# Antibody Fv design against a Bacteroidota prevent-host-death protein

The target was a prevent-host-death protein from Bacteroidota, and the sequence used may represent one domain of it. The site spanned helical surfaces around a tyrosine-rich stretch near the N-terminus, together with neighbouring strands and loops. All structures were computer models, and every effect on binding was predicted from them rather than measured.

Target sequence: MNFPLYIYYELLIRLSAIDSELGEYLSTSQNDEVCILKTTNGRLVVPTEILKRQFEAPDLISTAELTELAKAFEANYQQD

Starting Fv, heavy and light variable domains: VH: EVQLQESGPSLVKPSQTLSLTCSVTGDSKSPTIISWIRKFPGNKLEYMGYIDYDDNVGYHPSLKSRISITRDTSKNQHYLQLSSVTTEDTATYYCANGYQEYWGEGTLVTVSA VL: DIVLTQSPATLSVTPGDSVSLSCRASQSIRKLLHWYQQKSHESPRLLIKYANNLESGIPSRFSGSGSGTDFTLSINSVETEDFGMYFCQQVYSNAQTFGGGTKLEIK

Predicted structure:
């Protein structure tokens, strides 16, 4: 299941308010359970359920959930 | 500051494949997702699709059977191919970055016998 | 496809007037709508992202509002450089679409 491109940008903007070093969007790869969101500075592993909520009901994503996602950021992953 | 420039033939015959290049120049050092958009006579805009940094594509469903978006990272170039064109594909074609903050100048492609 | 209907098709004003341009979506798109300006012989210029976020470098006389199906672009005190075409774009679906445009012209 793929979401519109701007959903990934919206989520990245919200996470970047927590950690300004996440970088800019590069690509996504996802299945029914997780999305790998690659950025210029690393990658995020985002549960697809979080993306469904960002698409359908973004207010149902708590600050705690966003904070845990930002803390799990894998810096320098997929670096050239 | 990134600059985008479309290039390719301005005249294409019906049933042929339209092929355009988007060149990324300027001070851009970051990877860029490129979208293709076209503007028909009469000021109607149509989003065509995008390609991301890992060559994943997303195409507008109305074009999915005819469109191909690819890129060559070594040349900072992105390519649009649209097969089996008709006169209804006459339009100004633009490339834009993934945030659509920057657009190329656009190139008019006329499809005519 | 999600249809965006822009109205009016043409809006004739005198510099200094304040104006509102409408974009209506055929279904809810939340706030996933962008606004563009395009002047003759120029490329589109992004003005507003996500219904109400002013793009960097765009004069503060531009603003956007709305959610769901009804969206408005407002220009407070139109200047001579503001005349041209204005388009809305929905990014709610992968089948992204644009409105038909509103021409802002001098009265």
């Amino acid at each position: 299941m793929n979401f519109p491109l701007y959903i990934y940008y919206e989520l990245l903007i919200r996470l970047s308010a927590i950690d300004s070093e996440l970088g800019e969007y590069l690509s996504t790869s996802q299945n029914d359970e997780v999305c790998i969101l690659k950025t210029t500075n690393g990658r995020l592993v985002v549960p697809t359920e979080i993306l469904k909520r960002q698409f359908e009901a973004p207010d149902l994503i708590s600050t705690a959930e966003l904070t845990e996602l930002a803390k799990a950021f894998e810096a320098n992953y997929q670096q050239d | 500051e990134v600059q985008l420039q479309e290039s390719g033939p301005s005249l294409v015959k019906p049933s042929q494949t339209l092929s355009l290049t988007c060149s990324v120049t300027g001070d851009s050092k970051s990877p860029t997702i490129i979208s293709w958009i076209r503007k028909f006579p009469g000021n109607k805009l149509e989003y065509m699709g995008y390609i991301d940094y890992d060559d994943n594509v997303g195409y507008h469903p109305s074009l999915k059977s005819r469109i191909s978006i690819t890129r060559d990272t070594s040349k900072n170039q992105h390519y649009l191919q649209l097969s089996s064109v008709t006169t209804e594909d006459t339009a100004t074609y633009y490339c834009a970055n993934g945030y659509q903050e920057y657009w190329g100048e656009g190139t008019l492609v006329t499809v005519s016998a | 496809d999600i249809v965006l209907t822009q109205s009016p098709a043409t809006l004739s004003v005198t510099p200094g007037d304040s104006v509102s341009l409408s974009c209506r979506a055929s279904q809810s798109i939340r706030k996933l709508l962008h606004w563009y300006q395009q002047k003759s012989h120029e490329s589109p210029r992004l003005l507003i992202k996500y219904a109400n976020n002013l793009e960097s470098g765009i004069p503060s006389r531009f603003s956007g509002s709305g959610s769901g199906t009804d969206f408005t672009l407002s220009i407070n005190s139109v200047e001579t450089e503001d005349f041209g075409m204005y388009f809305c774009q929905q990014v709610y679906s992968n089948a992204q679409t644009f409105g038909g445009g509103t021409k802002l012209e001098i009265k």

Residues are numbered sequentially along each chain, not by an antibody numbering scheme. Binder residues are labelled heavy or light.

In the starting model, the heavy chain met target Leu5, Tyr6, Tyr9, the stretch from Tyr25 to Thr28, Lys38 and Thr40. The light chain met target Pro4, Tyr6, Glu10, Gln54, Phe55 and Pro58. At each step, a script mutated the best design so far, called the parent sequence, and the result was compared with that parent.

## Step 1: heavy Y99K

Heavy Tyr99, in CDR-H3, lay against target Tyr9. The predicted effect of replacing it with lysine was large and positive, and the mutant became the parent sequence.

Heavy Lys99 kept the Tyr9 packing while adding a salt bridge to target Glu24 and a backbone hydrogen bond to target Tyr6. Lysine probably suited the spot because its hydrocarbon stem can rest on a ring while its charged tip reaches an acid. The gain came despite lost hydrogen bonds from heavy Gln100 to target Tyr6 and from light Arg30 to the target Gln54 backbone.

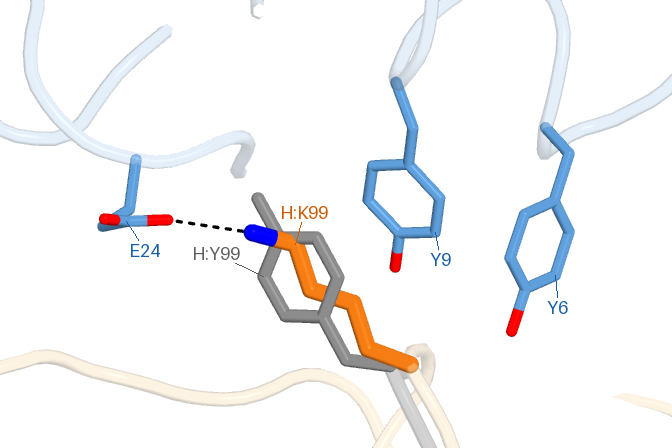
Heavy Y99K near target Tyr6, Tyr9 and Glu24, with the old side chain in gray, the new one in orange and target residues in blue. In every panel, a dashed line is a polar contact in that particular model; a bond that most other predictions lack is treated as absent in the text.

## Step 2: light N94D

Light Asn94, in CDR-L3, packed against target Pro4 and hydrogen-bonded to the backbone of target Leu5. Aspartate was predicted to be neutral and was not retained.

The similarly shaped Asp94 preserved these interactions, plausibly because either residue can accept a hydrogen bond. Light Leu32 lost touch with target Glu10 without an evident penalty.

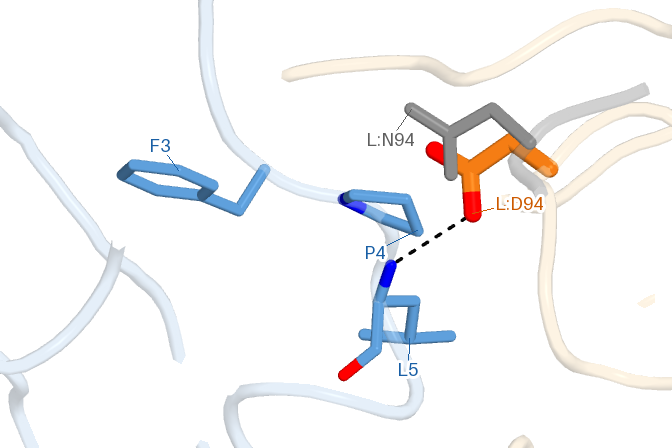
Light N94D beside target Phe3, Pro4 and Leu5.

## Step 3: heavy K29I + heavy G98H

Heavy Lys29, in CDR-H1, had no consistent target contact, while heavy Gly98, in CDR-H3, hydrogen-bonded to target Tyr6 through its backbone. The double mutant ranked far lower and was discarded.

The model could not place it on the target with confidence. A histidine ring may have crowded the space near Tyr6, but the effects of the mutations could not be separated.

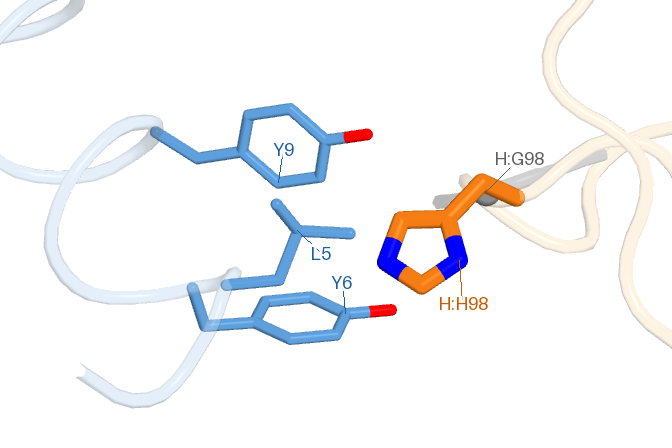
Heavy G98H with target Leu5, Tyr6 and Tyr9.

## Step 4: light L32V

Light Leu32, in CDR-L1, rested against target Glu10. With valine there, the Fv was much less likely to bind, by the model, and the parent stayed.

Val32 contacted target Tyr6 instead, and light Tyr50 picked up Glu10. Tyr6 lost its hydrogen bonds to the backbone of heavy Gly98 and Lys99, as well as its packing with light His34. Valine branches closer to the backbone than leucine does, which may have disturbed the seating of Tyr6 between the chains.

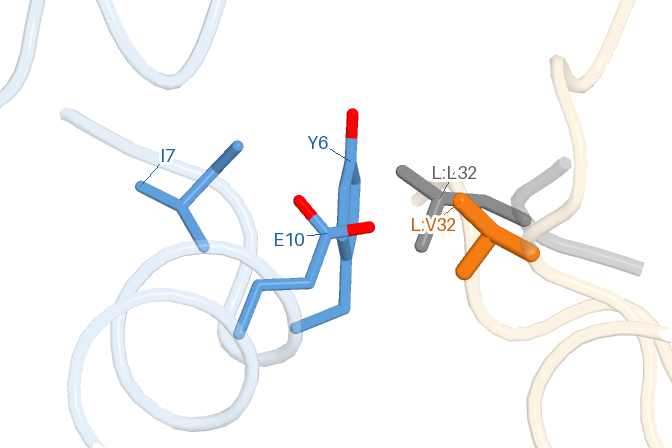
Light L32V among target Tyr6, Ile7 and Glu10.

## Step 5: heavy I33V + light L32V

Heavy Ile33, in CDR-H1, touched target Leu5 and Tyr25, and light Leu32 touched target Glu10. Shortening both to valine was predicted to be deleterious, so neither change was kept.

Heavy Val33 retained only Tyr25. Heavy Thr32 hydrogen-bonded to the Tyr25 backbone and took over target Leu26 from heavy Pro31. Light Val32 again met target Tyr6, which lost its bonds to the CDR-H3 backbone. The penalty was milder than for L32V alone, suggesting some compensation from the heavy mutation.

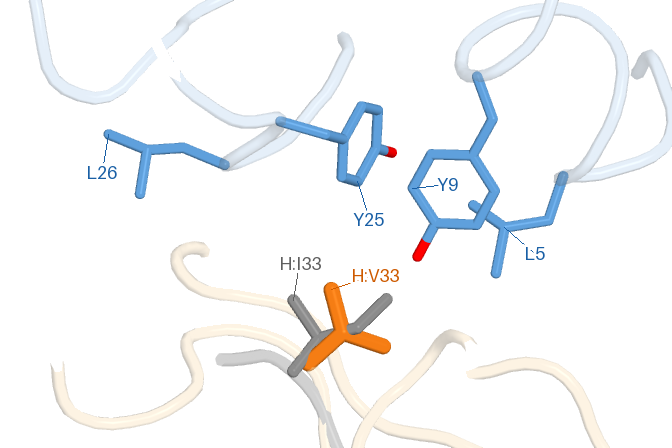
Heavy I33V with target Leu5, Tyr9, Tyr25 and Leu26.

## Step 6: heavy K99M

Heavy Lys99 engaged target Tyr6, Tyr9 and Glu24. Methionine had a strongly negative predicted effect, and lysine remained.

Met99 packed against Tyr6 and Tyr9, but the salt bridge and backbone hydrogen bond were gone, as was the contact between light Leu32 and target Glu10. Methionine is long and flexible but uncharged. Its result, with that of the original tyrosine, suggested that the positive charge was what set lysine apart.

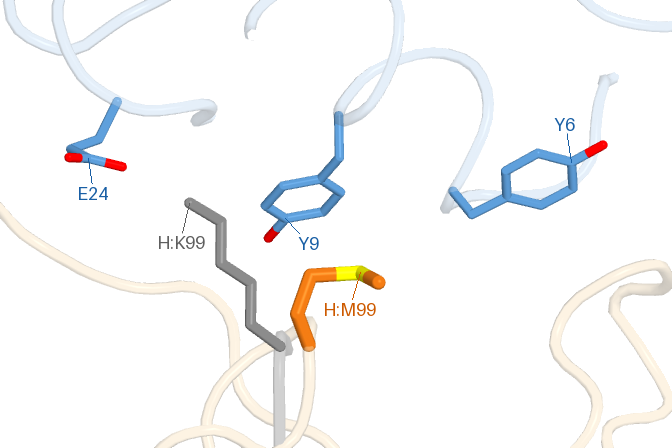
Heavy K99M near target Tyr6, Tyr9 and Glu24.

## Step 7: light S93T

Light Ser93, in CDR-L3, only grazed target Pro4. The threonine mutant ranked higher and became the parent sequence.

Thr93 was just as peripheral, but its neighbour, light Tyr92, gained a hydrogen bond to the backbone of target Phe55. The benefit was probably indirect, with the added methyl group favoring a loop shape that positioned Tyr92.

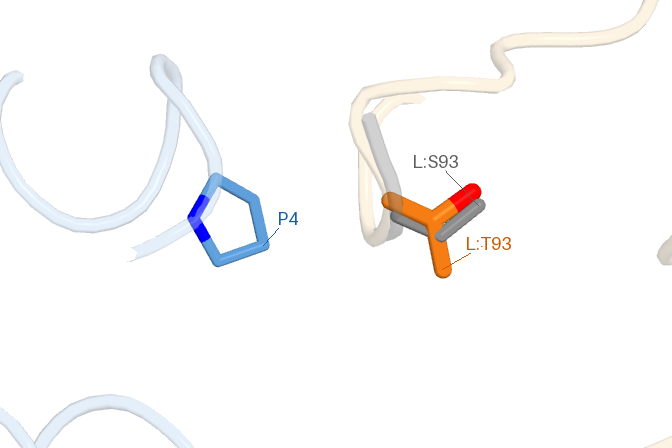
Light S93T next to target Pro4.

## Step 8: heavy P31K + light L32V

Heavy Pro31, in CDR-H1, sat against target Leu26, and light Leu32 against target Glu10. Together, lysine and valine were predicted to be strongly deleterious and were dropped.

Heavy Lys31 merely brushed target Leu26 and Thr40. Light Val32 contacted target Tyr6, which lost its links to heavy Gly98 and light His34. L32V had already carried a large penalty alone, so this step revealed little about P31K.

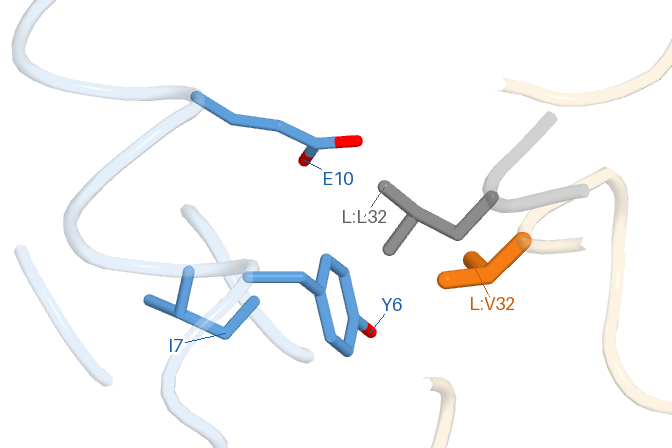
Light L32V alongside target Tyr6, Ile7 and Glu10.

## Step 9: heavy G98D

Heavy Gly98 offered its backbone to target Tyr6 for a hydrogen bond. Aspartate made binding less likely, by the model, and glycine was kept.

Asp98 lost that bond and made only marginal contact with target Tyr9. Glycine allows close approach and unusual backbone angles, and adding a side chain may have compromised either.

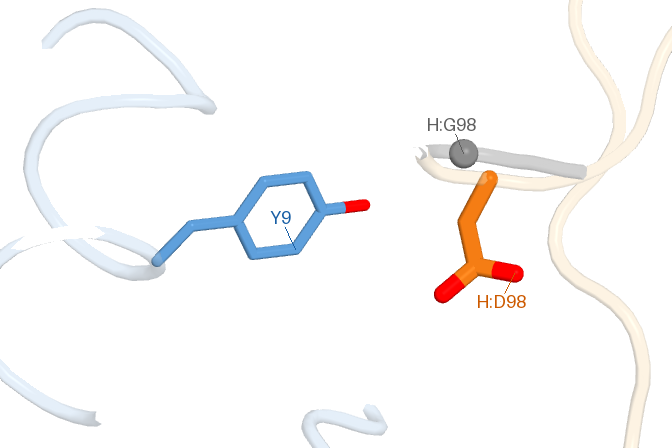
Heavy G98D near target Tyr9.

## Step 10: light L32I

Light Leu32, which packed against target Glu10, was exchanged for its isomer isoleucine. The mutant ranked far below the parent and was set aside.

Like valine, Ile32 contacted target Tyr6, and Tyr6 lost heavy Gly98 and light His34. Light Tyr50 also traded target Ile13 for Glu10. Since isoleucine matches leucine in size, branching at the beta carbon, shared with valine, was the likelier problem.

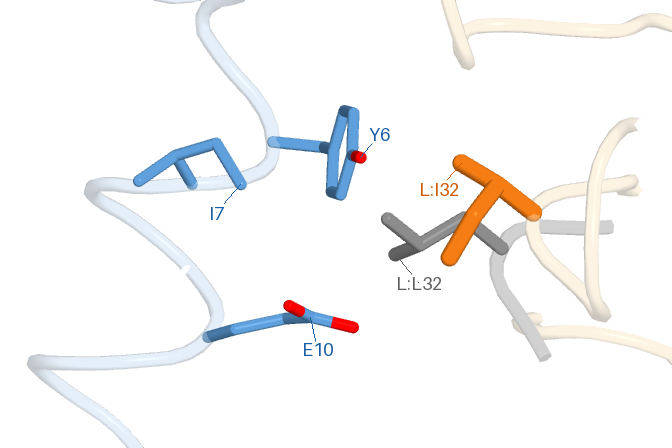
Light L32I among target Tyr6, Ile7 and Glu10.

## Step 11: light N94D

This mutation was revisited in the parent carrying light Thr93, where light Asn94 still met target Pro4 and the Leu5 backbone. The ranking was essentially unchanged, and so the parent stayed.

Asp94 reproduced those contacts and found no salt-bridge partner, which may explain why its charge made little difference.

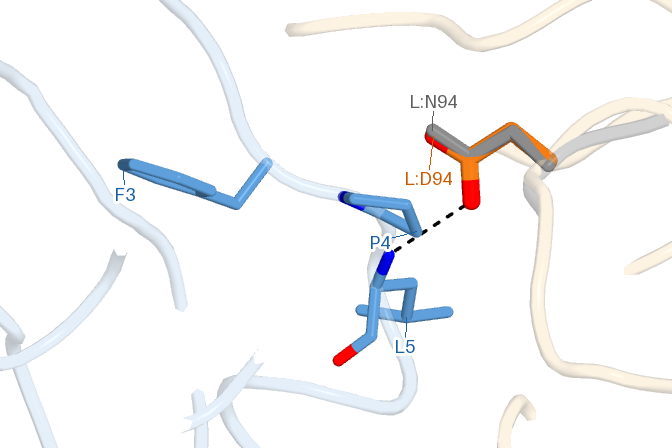
Light N94D with target Phe3, Pro4 and Leu5.

## Step 12: light L32V

Valine alone replaced light Leu32, the contact for target Glu10, this time with light Thr93 present. The predicted effect was strongly negative, and leucine stayed.

Val32 and light Tyr92 both met target Tyr6, while heavy Gly98 and light His34 lost it. Light Arg30 also left target Pro58. New packing around Tyr6 apparently could not substitute for the parent's arrangement.

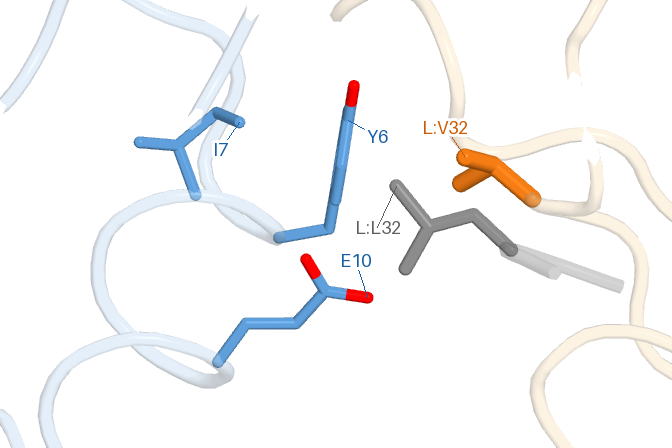
Light L32V near target Tyr6, Ile7 and Glu10.

## Step 13: heavy G98H + light V91S

Both original residues engaged target Tyr6, heavy Gly98 by a backbone hydrogen bond and light Val91, in CDR-L3, by packing. By the model, the double mutant was far less likely to bind, and it was not carried forward.

No reliable bound arrangement emerged. Added bulk on the heavy side and lost hydrophobic surface on the light side could each have unsettled Tyr6. Histidine was common to this step and step 3 but was never tested alone.

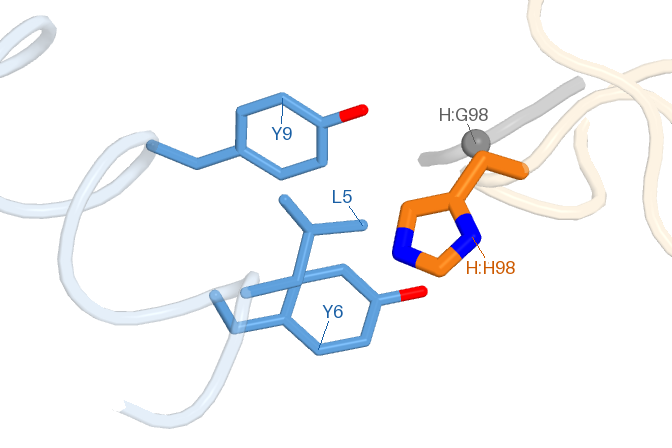
Heavy G98H beside target Leu5, Tyr6 and Tyr9.

## Step 14: light L32I + light Y50Q

Light Leu32 contacted target Glu10, while light Tyr50, in CDR-L2, lay against target Tyr6 and Ile13. This combination ranked lower, leaving the parent in place.

Gln50 packed against Tyr6 and hydrogen-bonded to it, but did not retain Ile13. Ile32 again met Tyr6, and the heavy Gly98 bond disappeared. The penalty was smaller than for L32I alone, so the new polar contact may have offset part of it.

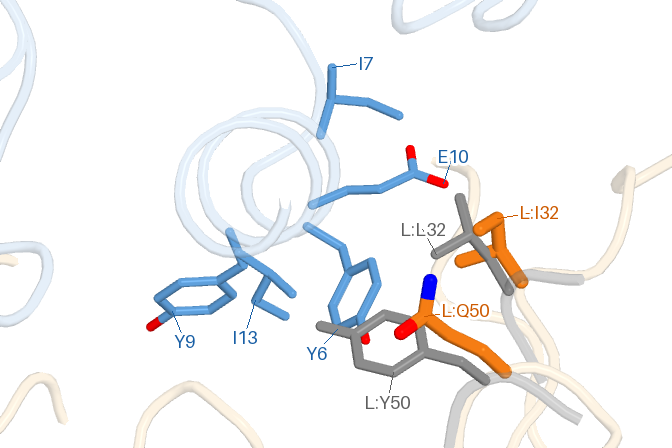
Light Y50Q and light L32I with target Tyr6, Ile7, Tyr9, Glu10 and Ile13.

## Step 15: heavy Y53F

Heavy Tyr53, in CDR-H2, packed against target Leu26 and shared a backbone-to-backbone hydrogen bond with it. Phenylalanine was predicted to be neutral and was not adopted.

Phe53 kept these interactions. They involved the ring and main chain, so the tyrosine hydroxyl appeared dispensable.

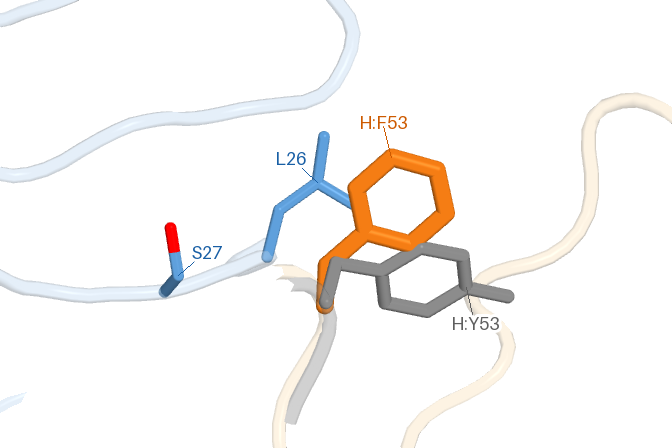
Heavy Y53F next to target Leu26 and Ser27.

## Step 16: heavy I33V + light N94D

In the current parent, heavy Ile33 touched target Tyr25 and Leu26, and light Asn94 met target Pro4 and the Leu5 backbone. The pair was predicted to be beneficial and became the parent sequence.

Light Asp94 kept the asparagine's contacts, while heavy Val33 retained only Tyr25. As in step 5, heavy Thr32 bonded to the Tyr25 backbone and replaced heavy Pro31 against Leu26. Heavy Asp52 also gained a hydrogen bond to Tyr25.

N94D alone had been neutral in the same parent, which pointed to I33V, perhaps because a smaller side chain let the heavy loops settle closer. I33V was never tested alone, however, so a joint effect remained possible.

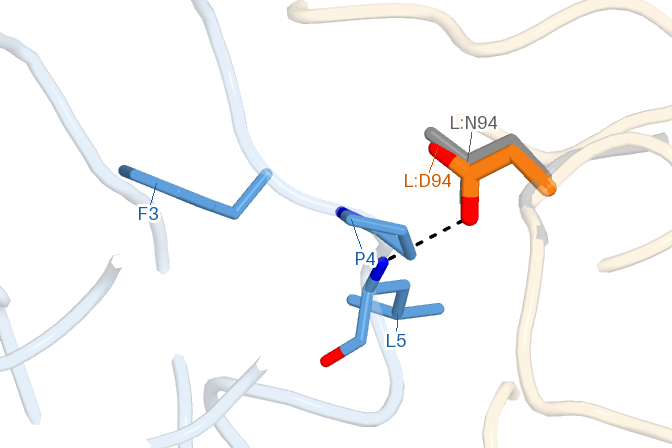
Light N94D near target Phe3, Pro4 and Leu5.

## Step 17: heavy G98L

Heavy Gly98, still hydrogen-bonded to target Tyr6, was changed to leucine. The ranking fell sharply, and the mutation was discarded.

Leu98 packed against target Leu5 and Tyr25, but the CDR-H3 backbone lost its bonds to Tyr6, and heavy Thr32 lost target Tyr25 and Leu26. Acidic, aromatic and aliphatic replacements had all accompanied lower rankings, suggesting that this position needed glycine's small size or flexibility.

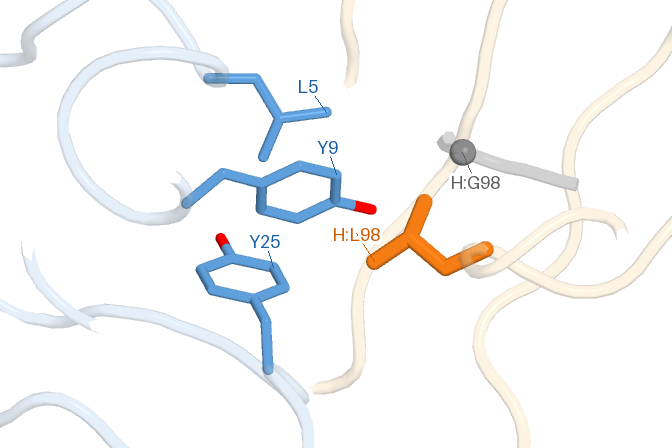
Heavy G98L with target Leu5, Tyr9 and Tyr25.

## Step 18: light R30E

Light Arg30, in CDR-L1, formed a salt bridge with target Glu10, hydrogen-bonded to the target Gln54 backbone and packed against target Pro58. Reversing its charge had a large negative predicted effect, so arginine stayed.

Glu30 kept only the Pro58 contact. Its carboxylate would be expected to repel Glu10 and could not donate a hydrogen bond to a backbone carbonyl.

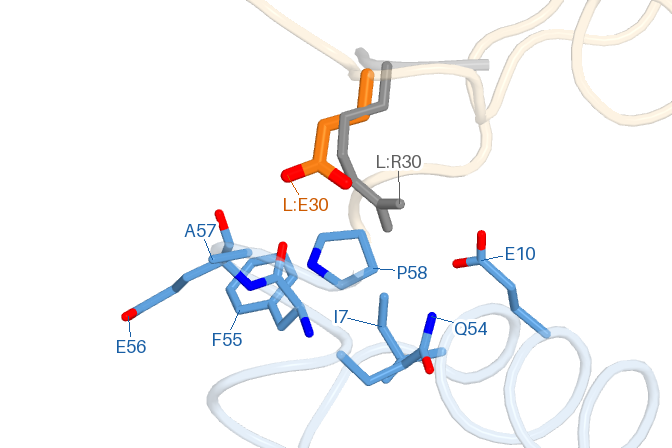
Light R30E with target Ile7, Glu10 and the stretch from Gln54 to Pro58.

## The best design

The best design came from step 16 and carried heavy I33V + heavy Y99K + light S93T + light N94D. It ranked far higher than the starting Fv, and its interface was predicted with confidence.

Final sequence: VH: EVQLQESGPSLVKPSQTLSLTCSVTGDSKSPTVISWIRKFPGNKLEYMGYIDYDDNVGYHPSLKSRISITRDTSKNQHYLQLSSVTTEDTATYYCANGKQEYWGEGTLVTVSA VL: DIVLTQSPATLSVTPGDSVSLSCRASQSIRKLLHWYQQKSHESPRLLIKYANNLESGIPSRFSGSGSGTDFTLSINSVETEDFGMYFCQQVYTDAQTFGGGTKLEIK

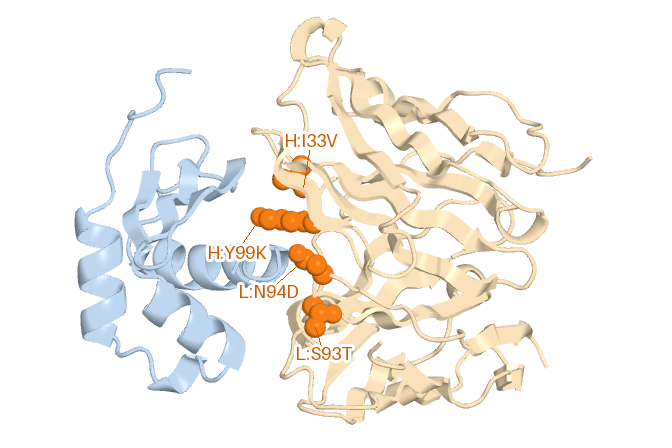
The final complex, with the target in pale blue, the binder in pale orange and side chains that differ from the start as orange spheres.

## What the target wants from a binder

The predictions favored an undisturbed seat for target Tyr6, hydrogen-bonded to the backbone of heavy Gly98 and Lys99 and surrounded by light His34, Tyr50 and Val91. That meant keeping glycine at heavy 98 and leucine at light 32. They also favored long, positively charged side chains opposite the target's glutamates, with heavy Lys99 facing Glu24 and light Arg30 facing Glu10.

Along target Tyr25 to Thr28, the preferred model combined a compact heavy Val33 with hydrogen bonds from heavy Thr32, Asp52, Asp54 and Asn56, and a salt bridge from Asp54 to target Lys38. Those polar residues were never varied. Heavy 53 accepted tyrosine or phenylalanine. In CDR-L3, threonine was favored at light 93, beside the Tyr92 contact with target Phe55, and light 94 accepted asparagine or aspartate.

The changes to avoid, by the model, were an added side chain at heavy 98, a beta-branched residue at light 32, loss of the positive charge at heavy 99 and an acid at light 30.